# Side-chain changes at an antibody–transposase interface

The target is a transposase, possibly a single domain of it.

Target sequence: MSAPIVVHHSAPTGGRVVTINGEMVGLVHDDHGLIELLRRAGVYDAEHCLDDPHWIEWHGGPAHRYEAA

Starting antibody Fv, numbered sequentially along each chain: VH: EVQLQQSGAELVKPGASVKLSCTASGFTFTDQSVHWVKQRPEQGLEWIGRIIPSTGTTRYDPKFQGKATITADTSSNSAYLQVSSLTSEDTAVYYCARLDEETGMLAYWGQGTSVTVSS VL: DIQMTQTTSSLSASLGDRVTISCRASQDDLEVQNWYQQKPDGTVKLLIYYIAELQSGVPSRFSGSGSGTDYSLTISNLEQEDVATYFCQQVFLFTRTFGGGTKLEIK

Predicted starting complex, target first:
Amino acid sequence: MSAPIVVHHSAPTGGRVVTINGEMVGLVHDDHGLIELLRRAGVYDAEHCLDDPHWIEWHGGPAHRYEAA
Amino acid sequence: EVQLQQSGAELVKPGASVKLSCTASGFTFTDQSVHWVKQRPEQGLEWIGRIIPSTGTTRYDPKFQGKATITADTSSNSAYLQVSSLTSEDTAVYYCARLDEETGMLAYWGQGTSVTVSS
Amino acid sequence: DIQMTQTTSSLSASLGDRVTISCRASQDDLEVQNWYQQKPDGTVKLLIYYIAELQSGVPSRFSGSGSGTDYSLTISNLEQEDVATYFCQQVFLFTRTFGGGTKLEIK
């Protein structure tokens, strides 16, 4: 099963789009933005999700990196 | 290949309700959300809400909470929008659209259903 | 709580022109910005997503740009088929907000 949170490949202008269960929640430019977005979306304990592959997948680039590809 | 077919135009009286349908062909409604969008004459697009057909889970824009009800029937591969307590402000074209799960965007749109509220 | 403003509601241009349509968000915060085209017959298509990504099947004369609160759609080498109304959209926390639209006509 794929993780519920997906951080997609970098947008052409930088940053990464985030989906939860396939639905878009926002665009983030760093881990702080990602944690804030997930908290606003109702993800409990968002800080600890970032490296848990049961919760989050990083597509098209390494985790924690947000620069344009 | 992928199509969303919407029900035909409606002429309805104030105070009534209308139920619009959106039926998929070329794919099955399952986990991808189905969205509804309103466009009043000479106006912009307004997102109403969406349903996830497999779970029946909905979200609505607050201005449509209580006005619109979105349902789905996976056995008929259909989603529905009911608009209640109709007024002239509800005269609009209503679109259904399907989310592309890869991008999170409304990539597939129905042709729209015109609803006219008139006495 | 985001409002999207397209201050130009109608725009006339000539074939071959370069046209820019502007969109402004009321607040800058983690939003994803997109563009949609609505043809005169009512047909709606996604054109641009993630600010500047071209949807499959969209001609390369369309491009998107912007950051923060200011976004634009550019059509280079305007063609007759580009007669349409163009809507910007932002997505945040599962909610989608459209701009008021810019109607493009050919002189």

The structures and binding outcomes described here were all computed, and none was measured.

## Round 1: heavy M105V

Heavy M105V, in CDR-H3, increased predicted affinity. Methionine had rested against M24 on a target strand, and valine kept that contact with a shorter, branched side chain. Light R96 gained a hydrogen bond to the backbone of target M24, while light F94 lost touch with target I20 and E23.

The less flexible valine may have offered similar hydrophobic contact at a smaller cost in lost motion. It was carried forward.

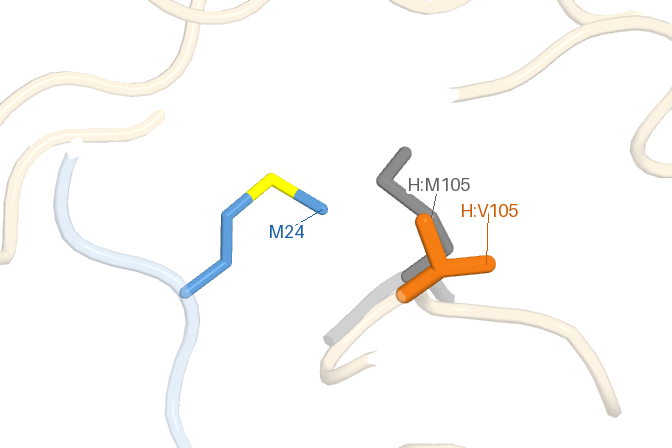
Heavy M105V beside target M24, with the old side chain in gray, the new one in orange and the target in blue. The close-ups each come from a single predicted structure, whose polar contacts are dashed; the text counts only contacts that most of the models share.

## Round 2: heavy R50K

With heavy R50K in CDR-H2, predicted binding was weaker than for the best design so far. Arginine and lysine both lay against target E23 and formed a salt bridge with it, so the contacts did not explain the difference. Arginine's broad guanidinium group may engage a carboxylate better than lysine's single amine. Heavy R50 stayed.

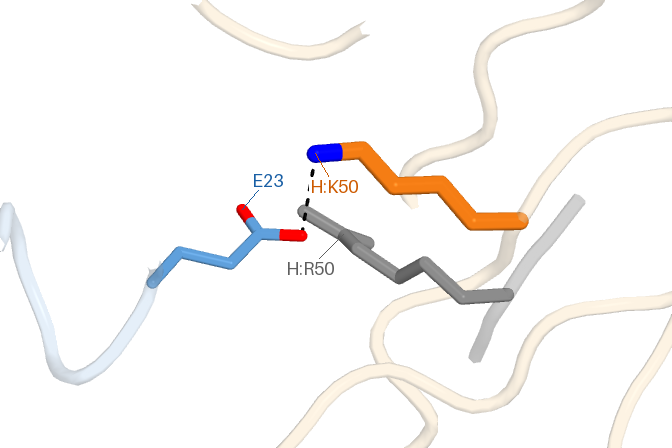
Heavy R50K with target E23.

## Round 3: light E53I and L93E

Light E53I in CDR-L2, together with light L93E in CDR-L3, made the antibody much less likely to bind, by the model. Light E53 had hydrogen-bonded to target H9 and touched P12. Light L93 had paired its backbone with target V25 and set its side chain against R40 and A41 of the target's helix.

The variant could not be placed reliably on the target, so its contacts were unknown. Isoleucine cannot make a side-chain hydrogen bond, and glutamate may suit a leucine's site poorly even with an arginine nearby. Either could have mattered, and both were dropped.

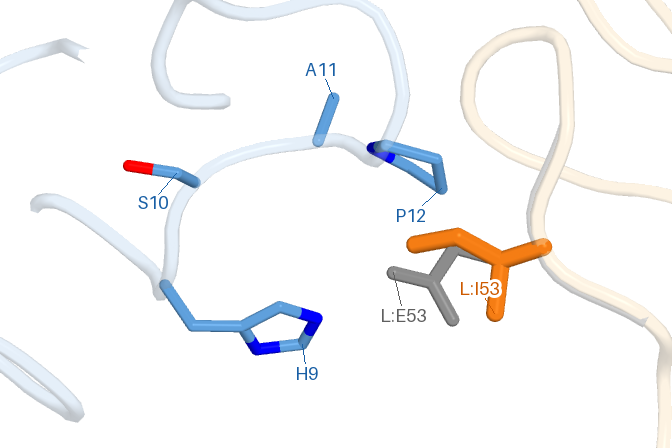
Light E53I, overlaid on the earlier design's pose, near target H9, S10, A11 and P12.

## Round 4: light A52M

Predicted affinity decreased with light A52M in CDR-L2. Alanine had sat against P12 in a target loop, whereas methionine reached T13 instead, and light V32 lost its contact with target V17. The longer side chain may not have fitted beside the proline, shifting the neighboring packing. Alanine was kept.

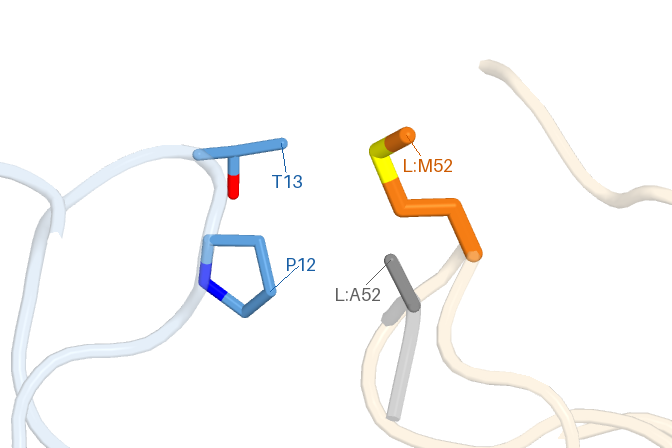
Light A52M next to target P12 and T13.

## Round 5: heavy V105L and light L30W

The predicted effect of combining heavy V105L with light L30W, in CDR-L1, was negative. Heavy L105 touched target M24 as valine had. Light W30 preserved the backbone hydrogen bond to target L27 and the contacts with E36 and L37, but lost leucine's contact with G33.

Elsewhere, light F94 regained target E23, light E53 left target P12, and light R96 lost its bond to the target M24 backbone. Extra bulk may have disturbed the fit, though neither change was tested alone. Both were discarded.

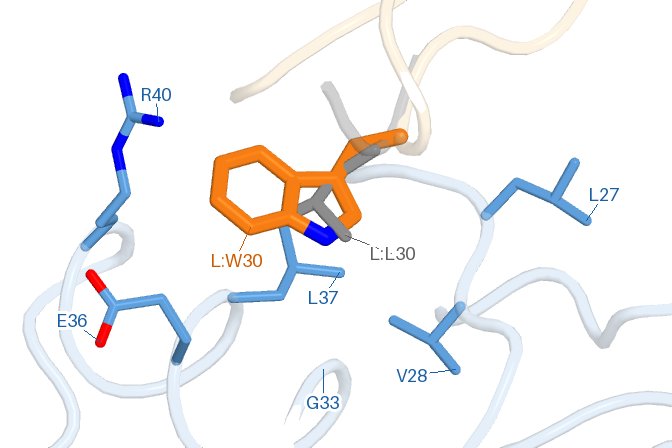
Light L30W among target L27, V28, G33, E36, L37 and R40.

## Round 6: light Y50K

After light Y50K in CDR-L2, predicted binding was far weaker. Tyrosine had covered target V17 and M24, and with lysine no dependable pose emerged. An aromatic ring suits these nonpolar strand residues, whereas a flexible, charged side chain would probably cover them poorly and be costly to shield from water. Tyrosine remained.

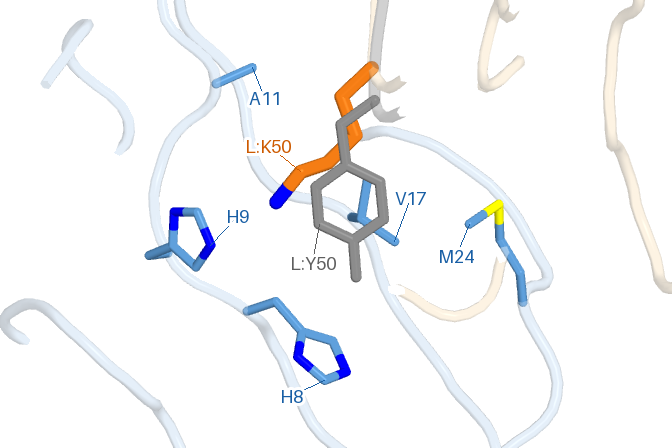
Light Y50K with target H8, H9, A11, V17 and M24.

## Round 7: light L30G

Light L30G gave higher predicted affinity. Glycine gave up leucine's contacts with target G33, E36 and L37 but retained the backbone hydrogen bond to L27. Light Y50 picked up target H9, and light F94 recovered target I20 and E23, although light R96 lost its bond to target M24.

The useful part of this position seemed to be its backbone. Removing the side chain may have relieved crowding or let CDR-L1 adopt a more favorable shape. The best design so far now carried heavy V105 and light G30.

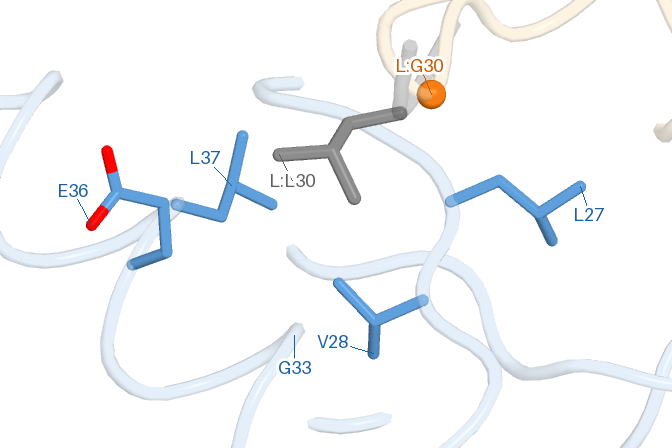
Light L30G near target L27, V28, G33, E36 and L37.

## Round 8: light G30K and L93F

Pairing light G30K with light L93F lowered predicted affinity sharply. Both positions kept their backbone hydrogen bonds, to target L27 and V25 respectively. Phenylalanine added packing with target V25 and L37 to leucine's contacts with R40 and A41.

However, light F94 lost target I20 and A41, and light Y50 lost target H9. The larger ring may have displaced its neighbor, or lysine may have cancelled the benefit of glycine. Neither change was retained.

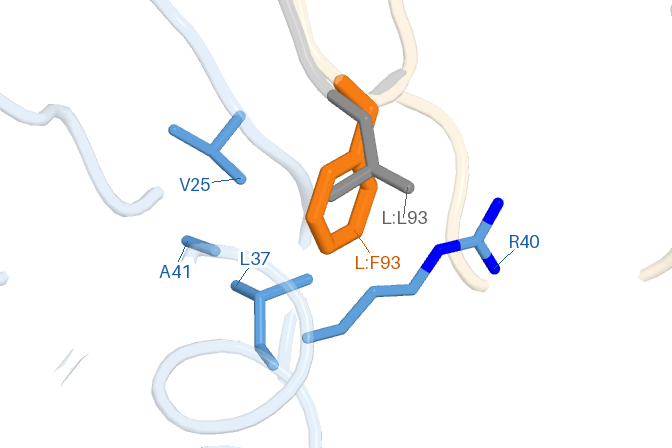
Light L93F against target V25, L37, R40 and A41.

## Round 9: heavy G104S and light Y50H

Heavy G104S in CDR-H3 and light Y50H together left predicted affinity about the same. Glycine had only grazed target G22 and M24, while serine hydrogen-bonded to their backbones and lay against M24. Histidine kept tyrosine's contact with target V17 but not those with H8 and H9. Light E53 gained a hydrogen bond to target H9, and heavy E102 lost one to target H8.

Gains and losses may have balanced, or both changes may have been mild. In this pairing histidine was tolerated at light position 50, unlike lysine earlier, which suggested that a flat ring matters. The pair was not adopted.

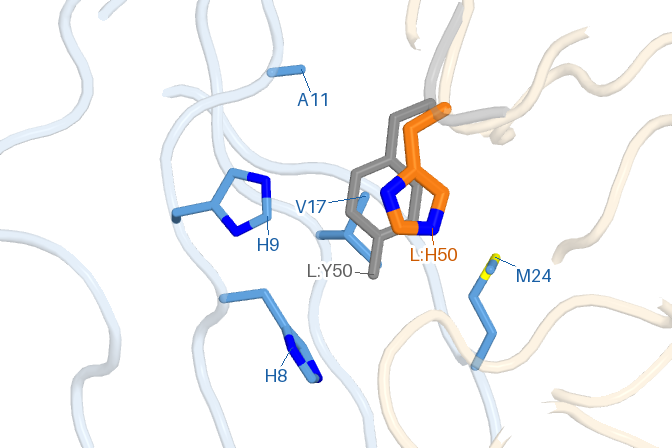
Light Y50H with target H8, H9, A11, V17 and M24.

## Round 10: heavy E102D

Heavy E102D, in CDR-H3, was essentially neutral for predicted binding. The backbone hydrogen bond to target H8 persisted, and light E53 gained a hydrogen bond to target H9. Shortening the side chain while keeping its charge probably mattered little because it made no steady target contact itself. Glutamate stayed.

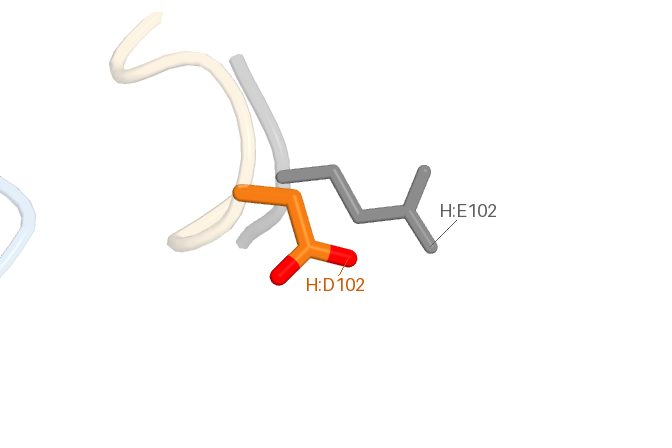
Heavy E102D, with no target residue near enough to be drawn.

## Round 11: light G30S and A52K

By the model, an antibody with light G30S and A52K was far less likely to bind. Serine lacked glycine's backbone bond to target L27, and lysine merely brushed target T13 where alanine had met P12. Light E31 gained a hydrogen bond to target H29, but light V32, Y50 and F92 lost target V17, H9 and L37, respectively.

The move from target P12 to T13 and the loss of V17 echoed light A52M, hinting that long side chains fit poorly here. Serine could also have contributed, and both changes were rejected.

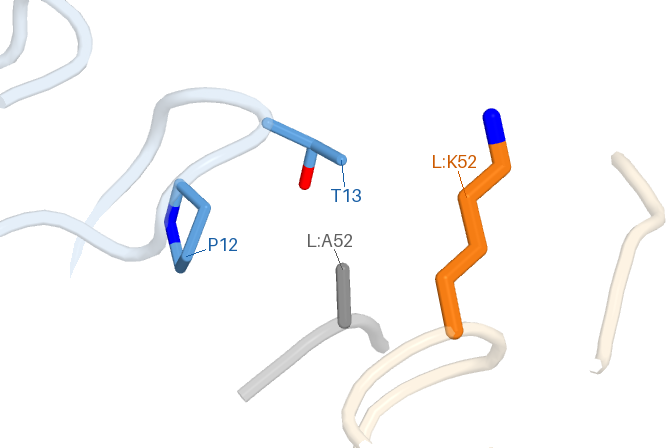
Light A52K beside target P12 and T13.

## Round 12: light G30S and F94N

Predicted affinity was much lower when light G30S accompanied light F94N in CDR-L3. This time serine kept the backbone bond to target L27. Asparagine preserved the backbone bond to target M24 and hydrogen-bonded to E23, but phenylalanine's packing against I20, E23, V25 and A41 vanished. Heavy E102, light Y50 and light E53 also lost contacts with target H8, H9 and P12, respectively.

A small polar group probably could not replace a ring spanning strand and helix, although serine's share was unresolved. The best design so far stood.

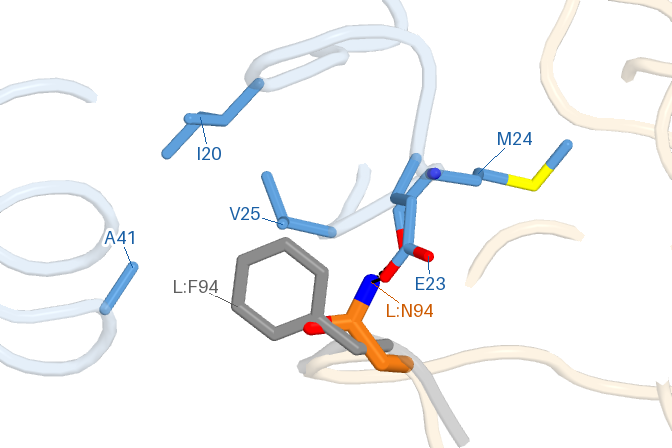
Light F94N with target I20, E23, M24, V25 and A41.

## Round 13: light V32T

Light V32T, in CDR-L1, had a strongly negative predicted effect. Valine had nestled among target V17, M24, G26 and L27, while threonine retained only M24 and L27. Light Y50 lost target H9, light A52 lost target P12, and light F94 lost its backbone bond to target M24.

Threonine has nearly valine's shape, with a hydroxyl replacing a methyl. The likely problem was therefore polarity within a hydrophobic patch. Valine was retained.

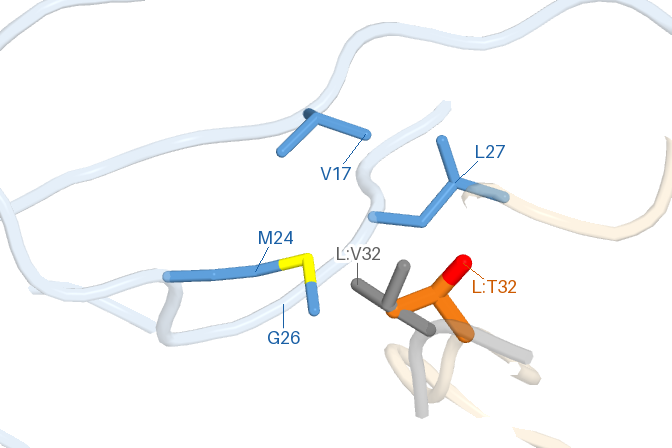
Light V32T among target V17, M24, G26 and L27.

## Round 14: light F94Y and R96F

Predicted binding was stronger with light F94Y and R96F, both in CDR-L3. Tyrosine kept the backbone bond to target M24 and the packing on E23 and V25, but let go of I20 and A41. Arginine had only skimmed target M24, and its replacement made no lasting target contact. Light E53 gained a hydrogen bond to target H9, while heavy R50 kept its salt bridge to target E23 without the accompanying packing.

These contacts offered no clear explanation. Removing a charge near target M24, or supporting the loop differently, may have helped, but neither change could be credited alone. Both were carried forward.

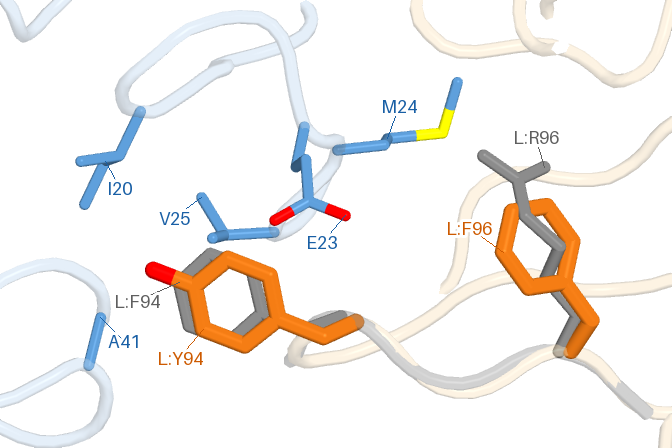
Light F94Y and R96F with target I20, E23, M24, V25 and A41.

## Round 15: light Q33P and Y94F

Light Q33P in CDR-L1, combined with light Y94F, decreased predicted affinity greatly. Neither glutamine nor proline held a steady target contact. Phenylalanine kept tyrosine's contacts and restored those with target I20 and A41, so lost packing there did not explain the result.

Proline restricts the backbone and removes an amide hydrogen, which may have strained the segment next to light V32. Losing the tyrosine hydroxyl could also have mattered. Neither change was kept.

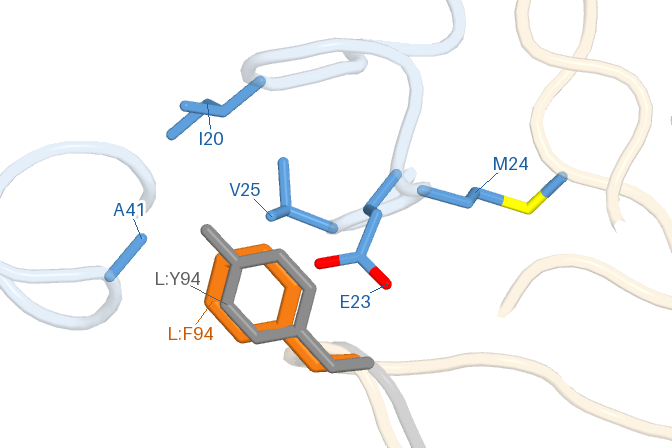
Light Y94F near target I20, E23, M24, V25 and A41.

## The final design

The best design overall came from round 14 and carried heavy M105V with light L30G, F94Y and R96F. Its predicted affinity was far higher than the starting antibody's, and its interface was modelled with confidence.

Final sequence: VH: EVQLQQSGAELVKPGASVKLSCTASGFTFTDQSVHWVKQRPEQGLEWIGRIIPSTGTTRYDPKFQGKATITADTSSNSAYLQVSSLTSEDTAVYYCARLDEETGVLAYWGQGTSVTVSS VL: DIQMTQTTSSLSASLGDRVTISCRASQDDGEVQNWYQQKPDGTVKLLIYYIAELQSGVPSRFSGSGSGTDYSLTISNLEQEDVATYFCQQVFLYTFTFGGGTKLEIK

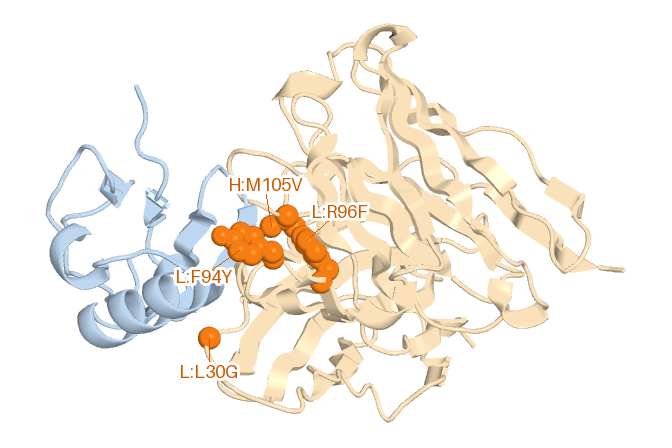
The final complex, with the target in pale blue, the antibody in pale orange and side chains that differ from the start as orange spheres.

## What this target wants from a binder

The predictions favored an interface led by the light chain, with the backbones of light G30, L93 and Y94 hydrogen-bonded to target L27, V25 and M24. Around target V17 and M24, they favored nonpolar cover from light V32 and a ring at light position 50, with light V91 also touching M24. Light F92 and L93 covered the target helix, and the better designs all had an aromatic residue at light position 94, with tyrosine gaining only in the company of light F96.

Small residues were preferred at light positions 30 (glycine) and 52 (alanine), and valine did better than methionine at heavy position 105. The polar contacts worth preserving appeared to be heavy R50 with target E23 and light E53 with target H9.

The predictions argued against a hydroxyl at light position 32, lysine at position 50 of either chain, and long side chains facing target P12. Replacing light L93, putting asparagine at light position 94 or proline at light position 33, and giving light position 30 a side chain again also fared poorly, though only in pairs that left their separate effects uncertain.